Substitutions in a nanobody directed at a DUF6869 domain-containing protein

The surface covered by the nanobody was made of several helices and adjoining loops, together with the C-terminal tail of the target, a DUF6869 domain-containing protein from Gammaproteobacteria. It presented a mixture of aromatic, small and charged side chains. All structures and binding changes described here were computed predictions, and none was measured.

Target sequence: MNALPELVSAYLIHYRSKDDALAWAYEAVDCAMHDLEHGVSLCLALIEAATNDAEIAYVASGPLEDLLTRVGCAAAEALEAPARRSSKVRLALSCVWLSPKASAYKKWYSLTQQYAYKNQGVGF

Starting nanobody (VHH, 123 residues): QVQLQESGGGLVQAGGSLRLSCTTSGLWQRLRLLSWFRQAPGEEREFVGAIGRISDNTDYADSVKGRFTISRDNAKNTFYLQMNSLKTEDTAVYYCAAAVVVSGRGPESYDYWGQGTQVTVSS

Folding the sequences together gives this model.
């Protein structure tokens, strides 16, 4: 079993190095994105640990998008207070590519508009 | 390591249809964005369209919108480009591409590329 700081570090190293030996971190993070409390907590830890915009986009495209898709509107609601307090959270939310059909879509979209992070890291 | 391979290219008359396939090997689950690009002689590589690996979100270049459709089969680790109502200006080498981050249309955003397959549309 890996401690939370080790998991967070391994997930970001897996992105930076593209080292398949760290694929266990991807699996552990993916598994957590089915639970509201653990998923939100882990996403916020990943965002905080990210050292640049590319790492934030990586977290957003993976676990953050998965959390919003799988858990839905409750995840988006839980992210409002963090989005008010953190520009990194705001950037991460702007990098998510949600389907208009997702239950989280309306709340997520509202958060991106209200907190005005204009570079949607996704250029679609 | 992820490797991409296109198939299905060839010669077709204007107005016709072709379906391209891109088969992946390696860590399919790692991929987040699946795209097609094309390149005509003397031109830069042009975005054709993209689909999310998890979501059904798609995006298409204006020049192909309504005529081309991207789809995927997660069970086969494969994604497709259905090209209908083909025009002579669609003649190009078509490349599949994939990325671990959903970032945009630019070729610099993509981590993995296929070798390309020729599509030729005759009048």
């Amino acid at each position: 079993m890996n401690a939370l700081p080790e998991l967070v570090s391994a997930y970001l190293i897996h992105y930076r190095s593209k080292d398949d030996a760290l694929a266990w971190a991807y699996e552990a993070v993916d598994c957590a994105m089915h639970d509201l409390e653990h998923g939100v907590s882990l996403c916020l830890a990943l965002i905080e640990a990210a050292t640049n915009d590319a790492e934030i986009a990586y977290v957003a495209s993976g676990p953050l998008e998965d959390l919003l898709t799988r858990v839905g509107c409750a995840a988006a609601e839980a992210l409002e207070a963090p989005a008010r307090r953190s520009s990194k959270v705001r950037l991460a939310l702007s990098c998510v590519w949600l389907s208009p059909k997702a239950s989280a879509y309306k709340k997520w979209y509202s958060l991106t508009q209200q907190y005005a992070y204009k570079n949607q890291g996704v250029g679609f | 390591q992820v490797q991409l391979q296109e198939s299905g290219g060839g010669l077709v008359q204007a107005g016709g249809s072709l379906r391209l396939s891109c088969t992946t090997s390696g860590l399919w689950q790692r991929l987040r964005l699946l795209s097609w690009f094309r390149q005509a002689p003397g031109e830069e590589r042009e975005f054709v369209g993209a689909i999310g690996r998890i979501s059904d979100n798609t995006d298409y270049a204006d020049s192909v919108k309504g005529r081309f459709t991207i789809s995927r089969d997660n069970a086969k680790n494969t994604f497709y480009l259905q090209m209908n109502s083909l025009k002579t200006e669609d003649t190009a080498v078509y490349y599949c591409a994939a990325a671990v981050v959903v970032s945009g249309r630019g070729p610099e955003s993509y981590d993995y590329w296929g070798q390309g397959t020729q599509v030729t549309v005759s009048s």

Residues are numbered sequentially along each chain, without an antibody numbering scheme. In the starting model, CDR1 lay across target H14, K18, D20 and Y26 and reached S61, G62 and D66. CDR2 met target W97 and F124, while CDR3 ran from Y15 and K18 past A57 and Y58 to the tail, V122 to F124. Each mutant was made from, and compared with, the best design at that point, called the working design.

Mutant 1. The predicted binding outcome for R32->H/V100->E/S103->F, relative to the starting nanobody, was a gain. In CDR1, R32 had made a hydrogen bond to target Y26 and a salt bridge with D66. Histidine gave up both, stayed against S61 and G62, and added contact with Y58. In CDR3, V100 had rested on target Y15, whereas glutamate lay against Y58 and paired with the positive charge of K18. F103 kept the serine's main-chain hydrogen bond to target G123, a bond that needs no particular side chain. Binder I54 also gained contact with target G62 and D66, and framework F47 lost contact with F124. The gain could not be assigned to one substitution, and all three were carried into the working design.

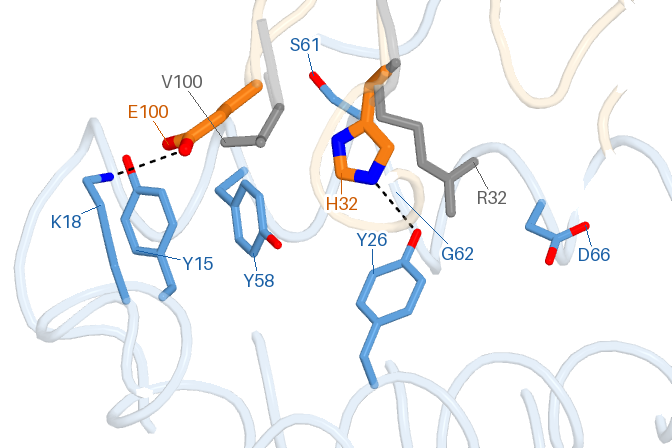
R32->H and V100->E are shown with target K18, Y26, Y58 and D66, with old side chains in gray, new ones in orange and target residues in blue. Here and below, any dashes link polar atoms that lie close in one sampled model; the description keeps to bonds found in a majority of the models.

Mutant 2. In simulations of the complex, H32->R/F103->E was predicted to bind less favorably than the working design. The restored arginine touched target S61 and G62, but lacked the histidine's contact with Y58 and did not recover the salt bridge with D66. E103 preserved the main-chain bond to target G123. In CDR2, I54 left target G62, and S55 lost hydrogen bonds to E65 and the W97 backbone. A histidine ring may suit the Y58 surface better than a long, flexible arginine, although the change at 103 could also have contributed. Neither substitution was kept.

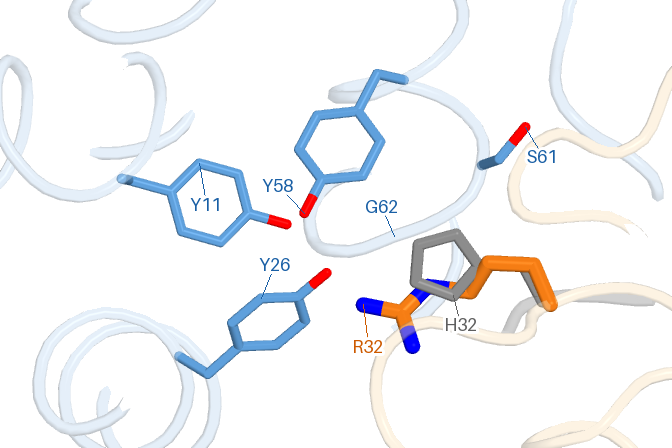
H32->R is shown with target Y26, Y58, S61 and G62.

Mutant 3. With R30->Y/N57->Y/R105->Y, predicted binding came out far weaker than for the working design. R30 in CDR1 had formed hydrogen bonds to the backbone of target H14 and Y15, despite lying near the like charge of K18. Tyrosine removed that repulsion and still bonded to H14, but lost Y15. In CDR2, Y57 spread along target W97 to P100 without the asparagine's hydrogen bond to the L98 backbone. Y105 in CDR3 added target W97 to its contact with F124, while binder L33 and A50 both lost F124. The added aromatic surface apparently did not make up for the lost backbone bonds and disturbed packing, and the mutant was dropped.

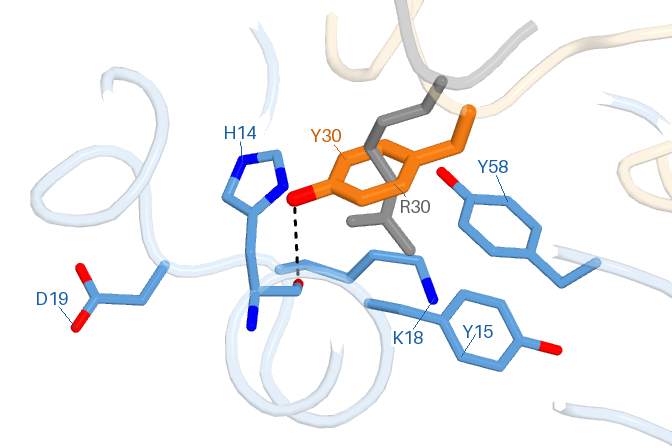
R30->Y is shown with target H14, Y15, K18 and Y58.

Mutant 4. For R30->W/I51->Y/N57->Y, the computed outcome against the working design was a large loss. The nanobody could not be placed reliably on the target, so no new contacts could be read. The substitutions removed the R30 and N57 side chains, both anchored to target backbone, and enlarged CDR2 residue I51, which had only grazed target W97. Lost hydrogen bonds and crowding by three large rings were both plausible causes. The working design was unchanged.

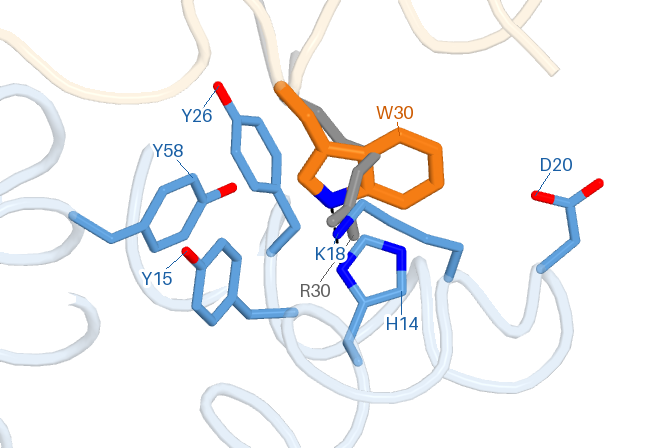
R30->W is shown with target H14, Y15, K18 and Y26.

Mutant 5. When modelled with the target, R30->K/I54->K was expected to bind far less favorably than the working design, and its position on the target was uncertain. Lysine retained the charge at 30 but lacked arginine's flat guanidinium group, which can donate hydrogen bonds to several carbonyls at once. K54 put a charge where isoleucine had lain against target G62 and D66. Every replacement of R30 had now accompanied a large predicted loss, which suggested a need for arginine, although each had come with other changes. This pair was also discarded.

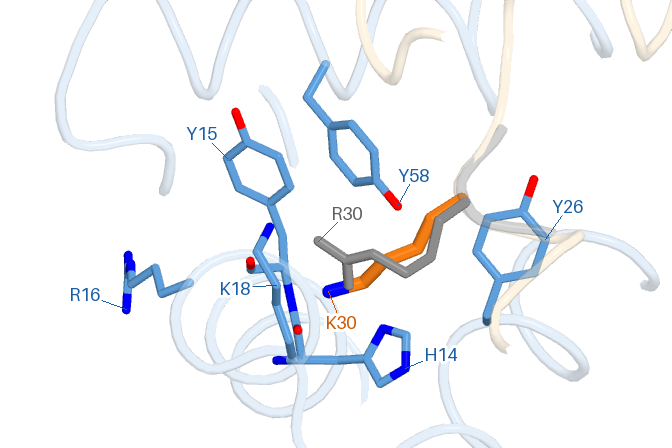
R30->K is shown with the mutant laid onto the earlier design's pose, near target H14, Y15, K18 and Y26.

Mutant 6. With T58->I/V101->W, binding was predicted to be much weaker than for the working design. No dependable arrangement of the complex emerged. Binder T58 in CDR2 had been at the margin of target W97, whereas V101 in CDR3 had sat directly against the helix bearing target A57 and Y58. Tryptophan may have been too large for that site, but an effect of the isoleucine on CDR2 could not be excluded. Neither was retained.

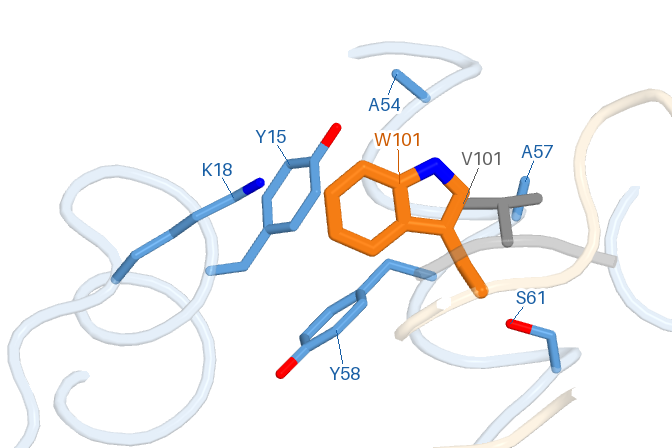
V101->W is shown with target A54, A57, Y58 and S61.

Mutant 7. The predicted result of R53->K was a loss of binding relative to the working design. R53 in CDR2 had no persistent partner, and lysine formed a salt bridge with target D66. Binder L27 also gained contact with target K18, and N57 bonded to the W97 backbone. However, binder H32 and I54 both lost contact with target G62, and S55 lost its hydrogen bond to E65. In this background the new charge pair seemed to come at the expense of the neighboring fit, and R53 stayed in place.

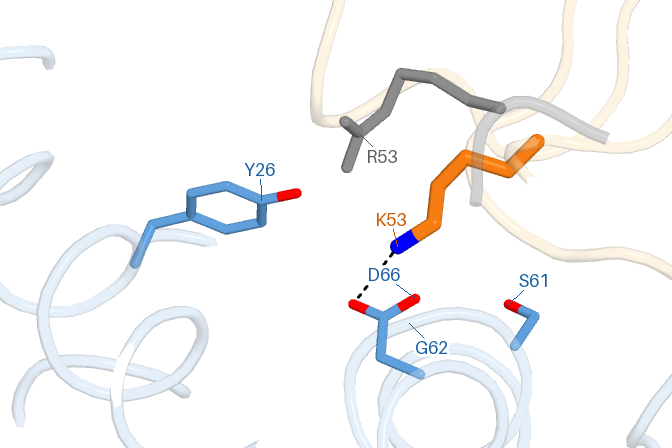
R53->K is shown with target Y26, S61, G62 and D66.

Mutant 8. In simulations, H32->R alone was predicted to bind far less favorably than the working design. Histidine had fitted against target Y58, S61 and G62, and with arginine no reliable binding geometry was found. This isolated position 32 and supported a preference for the compact ring in this background. The contacts did not explain why the loss was greater than in mutant 2, which also carried F103->E. H32 was retained.

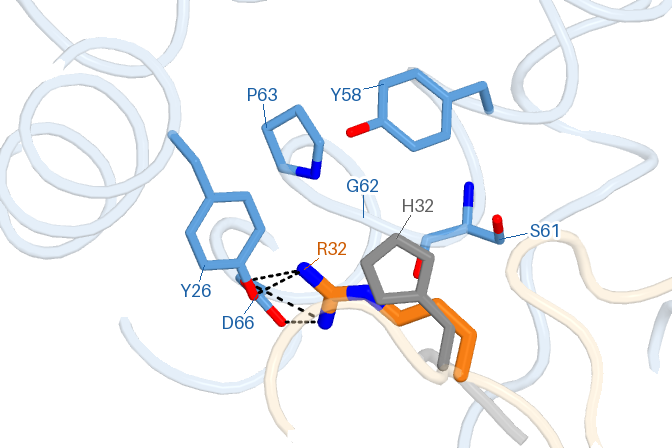
H32->R is shown with target Y26, Y58, S61, G62 and D66.

Mutant 9. With V101->I, computed binding came out stronger than for the working design. Isoleucine kept the valine's contacts with target A57 and Y58 and extended to A54, although binder S55 lost its hydrogen bond to the W97 backbone. Alanines leave shallow nonpolar space on a helix face, and one extra carbon probably filled it more completely. Read alongside the tryptophan of mutant 6, this suggested room for a modest enlargement only. I101 joined the working design.

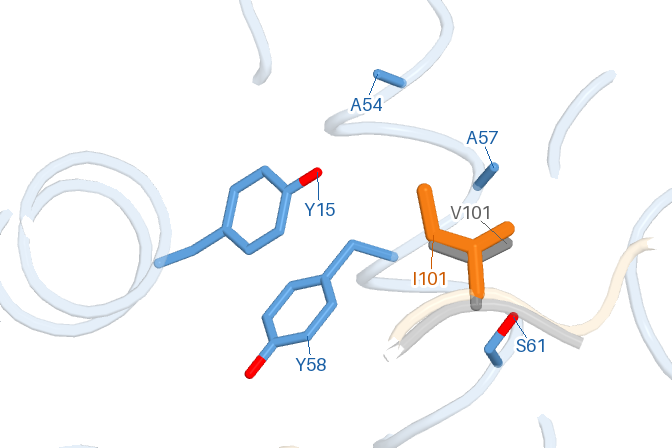
V101->I is shown with target A54, A57 and Y58.

Mutant 10. For D59->N, the predicted outcome was essentially no change from the working design. The asparagine in CDR2 lay against target W97 and F124 just as the aspartate had, while binder V102 lost contact with F124. The two side chains are nearly the same shape, so the negative charge appeared to matter little beside these aromatic rings. D59 was left as it was.

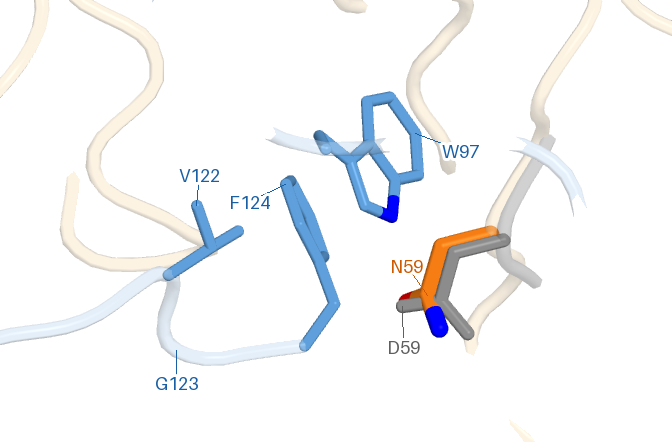
D59->N is shown with target W97, V122 and F124.

Mutant 11. In the modelled complex, Q29->Y/R53->K was expected to bind more favorably than the working design. Y29 in CDR1 preserved the glutamine's packing and main-chain hydrogen bond with target Y26, and added both packing and a hydrogen bond with H14. R53, which by then bonded to target Y26, gave way to a lysine that formed a salt bridge with D66, and binder H32 took up a bond to Y26. Binder L27 gained target K18, I54 moved from G62 and D66 to T69, and S55 lost its bond to E65. Because R53->K alone had been unfavorable in mutant 7, the tyrosine was an attractive explanation, but it was never tested alone and the background now included I101. Both substitutions were carried forward.

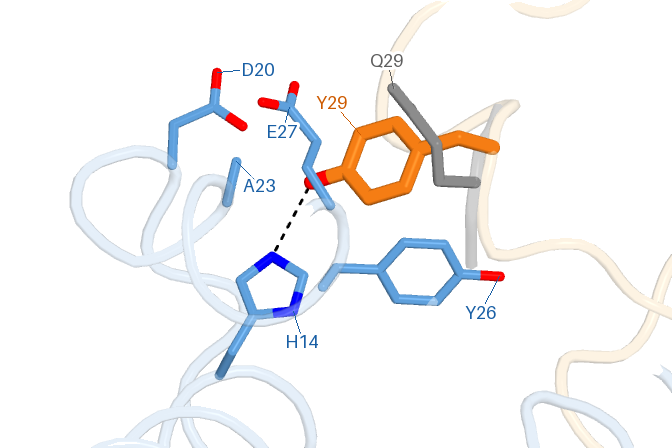
Q29->Y is shown with target H14, D20, A23 and Y26.

Mutant 12. With I54->S/S109->R, predicted binding was weaker than for the working design. The small, polar serine lost the isoleucine's contact with target T69. In CDR3, R109 reached target F124 and bonded to its backbone, where S109 had had no regular partner. Binder K53 gained bonds to the backbone of target S61 and G62, but R30 lost a bond to H14, H32 lost its bond to Y26, and L33 left F124. The new polar contacts apparently did not offset these losses, and the pair was set aside.

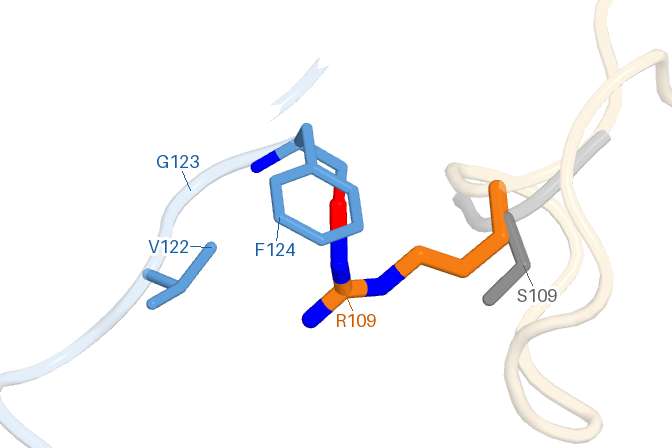
S109->R is shown with target V122, G123 and F124.

Mutant 13. The computed outcome for G106->N was about even with the working design. Neither residue made lasting contact with the target from this part of CDR3, and the only loss was the packing of binder K53 against target D66. The position seemed able to accept a small polar side chain without benefiting from it, and G106 was kept.

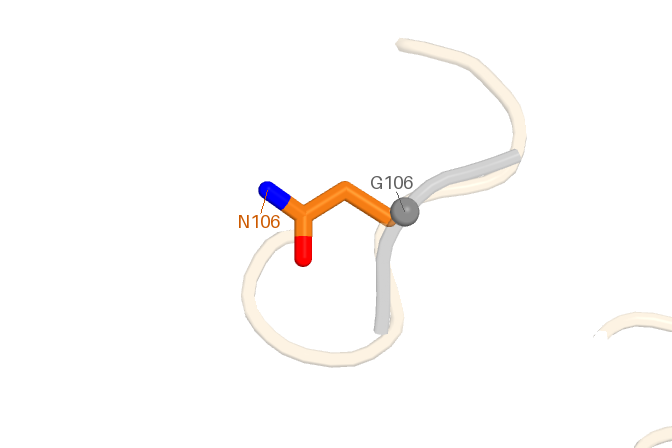
G106->N is shown, with no target residue close enough to be drawn.

Mutant 14. In simulations, D59->W/E100->Y was predicted to bind far less favorably than the working design and adopted no well-defined position on the target. D59 had lain against target W97 and F124. E100 had lain against Y58, its earlier salt bridge with K18 no longer evident. Since asparagine had been tolerated at 59, bulk was a likelier problem there than loss of charge, although the tyrosine at 100 might equally have been responsible. Neither was adopted.

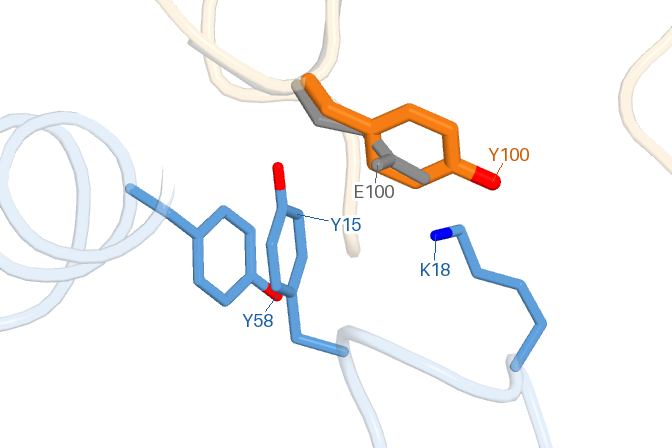
E100->Y is shown with target Y15, K18 and Y58.

Mutant 15. With S55->G/G106->N/S109->R, predicted binding came out about equal to that of the working design. None of these positions, one in CDR2 and two in CDR3, engaged the target consistently before or after. Binder I54 gained packing against target D66 as K53 lost it, and F47 left F124. These peripheral changes appeared to have little net effect and were not carried forward.

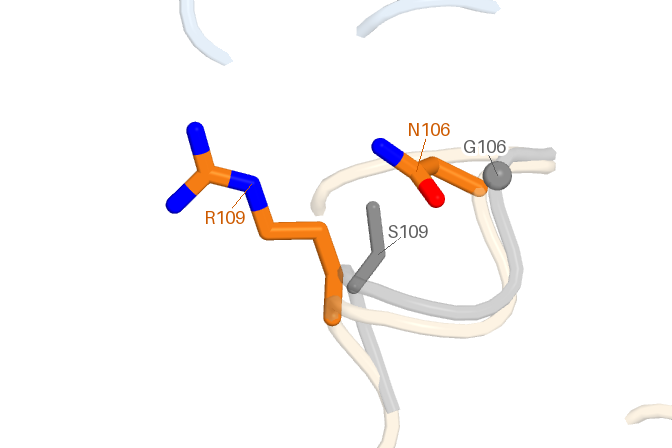
S109->R and G106->N are shown, with no target residue near enough to be drawn.

Mutant 16. The predicted outcome for Y29->W/L33->V was a large loss relative to the working design. W29 kept the hydrogen bond to target H14 and extended to D20 and A23, but lost the main-chain bond to Y26. Next to it, binder R30 lost a bond to H14 and its packing against H14 and Y26. V33, shorter than leucine, only brushed target W97 and F124. The larger ring may have displaced CDR1 while the valine left the aromatic pair poorly covered, and the two effects could not be separated. Y29 and L33 were retained.

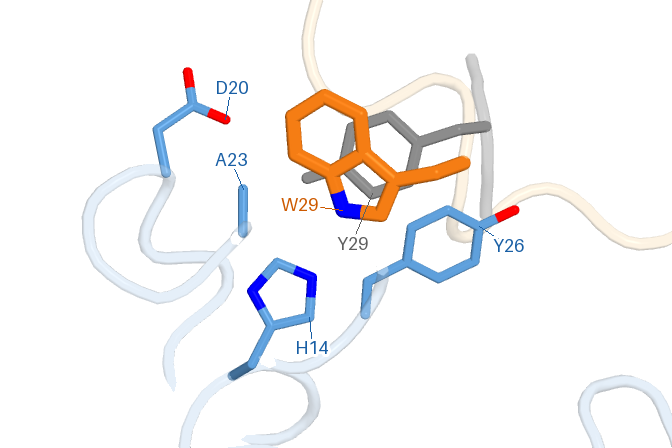
Y29->W is shown with target H14, D20, A23 and Y26.

Mutant 17. In the simulated complex, S109->R alone was expected to bind about as favorably as the working design. Like the serine, the arginine found no stable partner, and binder K53 lost its packing against target D66. The contact with F124 seen in mutant 12 did not recur. This result pointed to I54->S as the likelier source of that mutant's loss. S109 was kept.

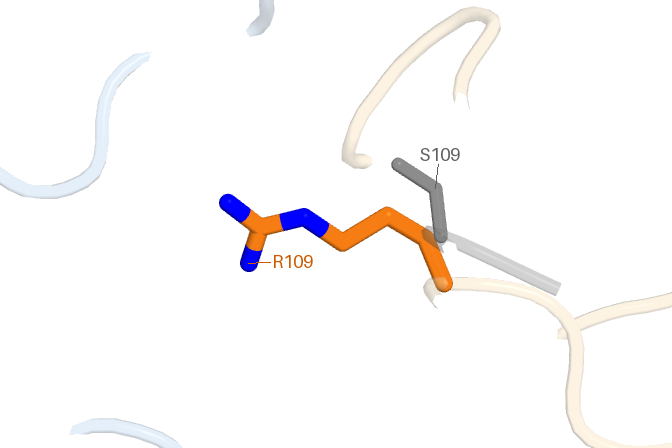
S109->R is shown, with no target residue within drawing range.

Mutant 18. With A50->I, predicted binding came out far weaker than for the working design. A50 in CDR2 had sat against target F124, whereas isoleucine touched W97 instead, and binder F47 also lost F124. In CDR1, R30 lost contact with target Y26, and H32 switched its hydrogen bond from Y26 to S61. The branched side chain probably took up space needed by the target's terminal phenylalanine, shifting the wider interface. It was not kept.

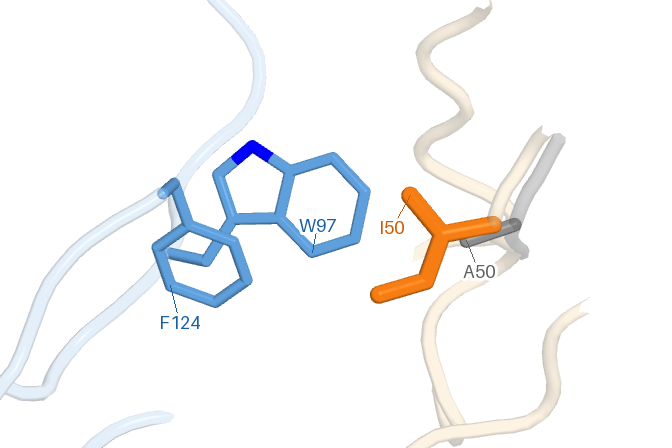
A50->I is shown with target W97 and F124.

The best design overall was mutant 11, which carried Q29->Y/R32->H/R53->K/V100->E/V101->I/S103->F relative to the start. It was predicted to bind far more favorably than the starting nanobody, with a confidently modelled interface.

Final nanobody: QVQLQESGGGLVQAGGSLRLSCTTSGLWYRLHLLSWFRQAPGEEREFVGAIGKISDNTDYADSVKGRFTISRDNAKNTFYLQMNSLKTEDTAVYYCAAAEIVFGRGPESYDYWGQGTQVTVSS

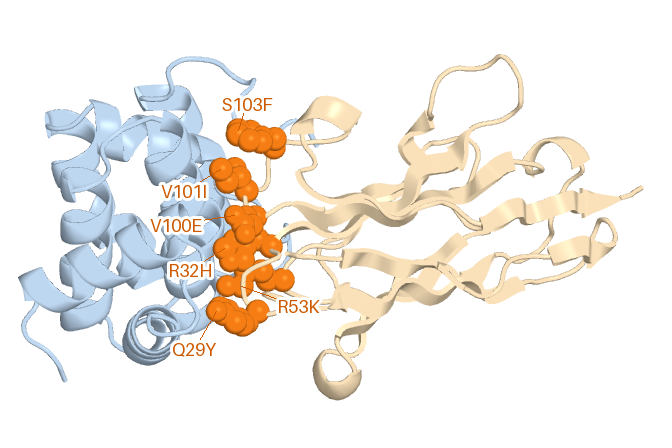
The whole final complex is shown with the target in pale blue, the binder in pale orange and the side chains that differ from the start as orange spheres.

The predictions favored a binder that fitted three neighboring regions of the target. At target H14, Y15 and Y26, they favored tyrosine at binder position 29 and an arginine at 30 that bonded to the target backbone, although neither position was varied alone. Along target A54 to T69, single substitutions supported a compact histidine at 32 and a medium-sized aliphatic residue, isoleucine, at 101. The best design also placed E100 against target Y58 and I54 against T69, and paired K53 with D66, a salt bridge that had not helped on its own.

Around target W97 and F124, the predictions favored a small residue at 50 and retention of L33 and N57, with either aspartate or asparagine at 59. Binder V102 and F103 supplied main-chain hydrogen bonds to target S61 and G123, while the substitutions tried at 55, 106 and 109 offered no advantage. The changes to avoid, on these predictions, were a return to arginine at 32, added bulk at 50, and combinations that replaced R30, shortened L33 or I54, or put large aromatic residues at 57, 59 or 101.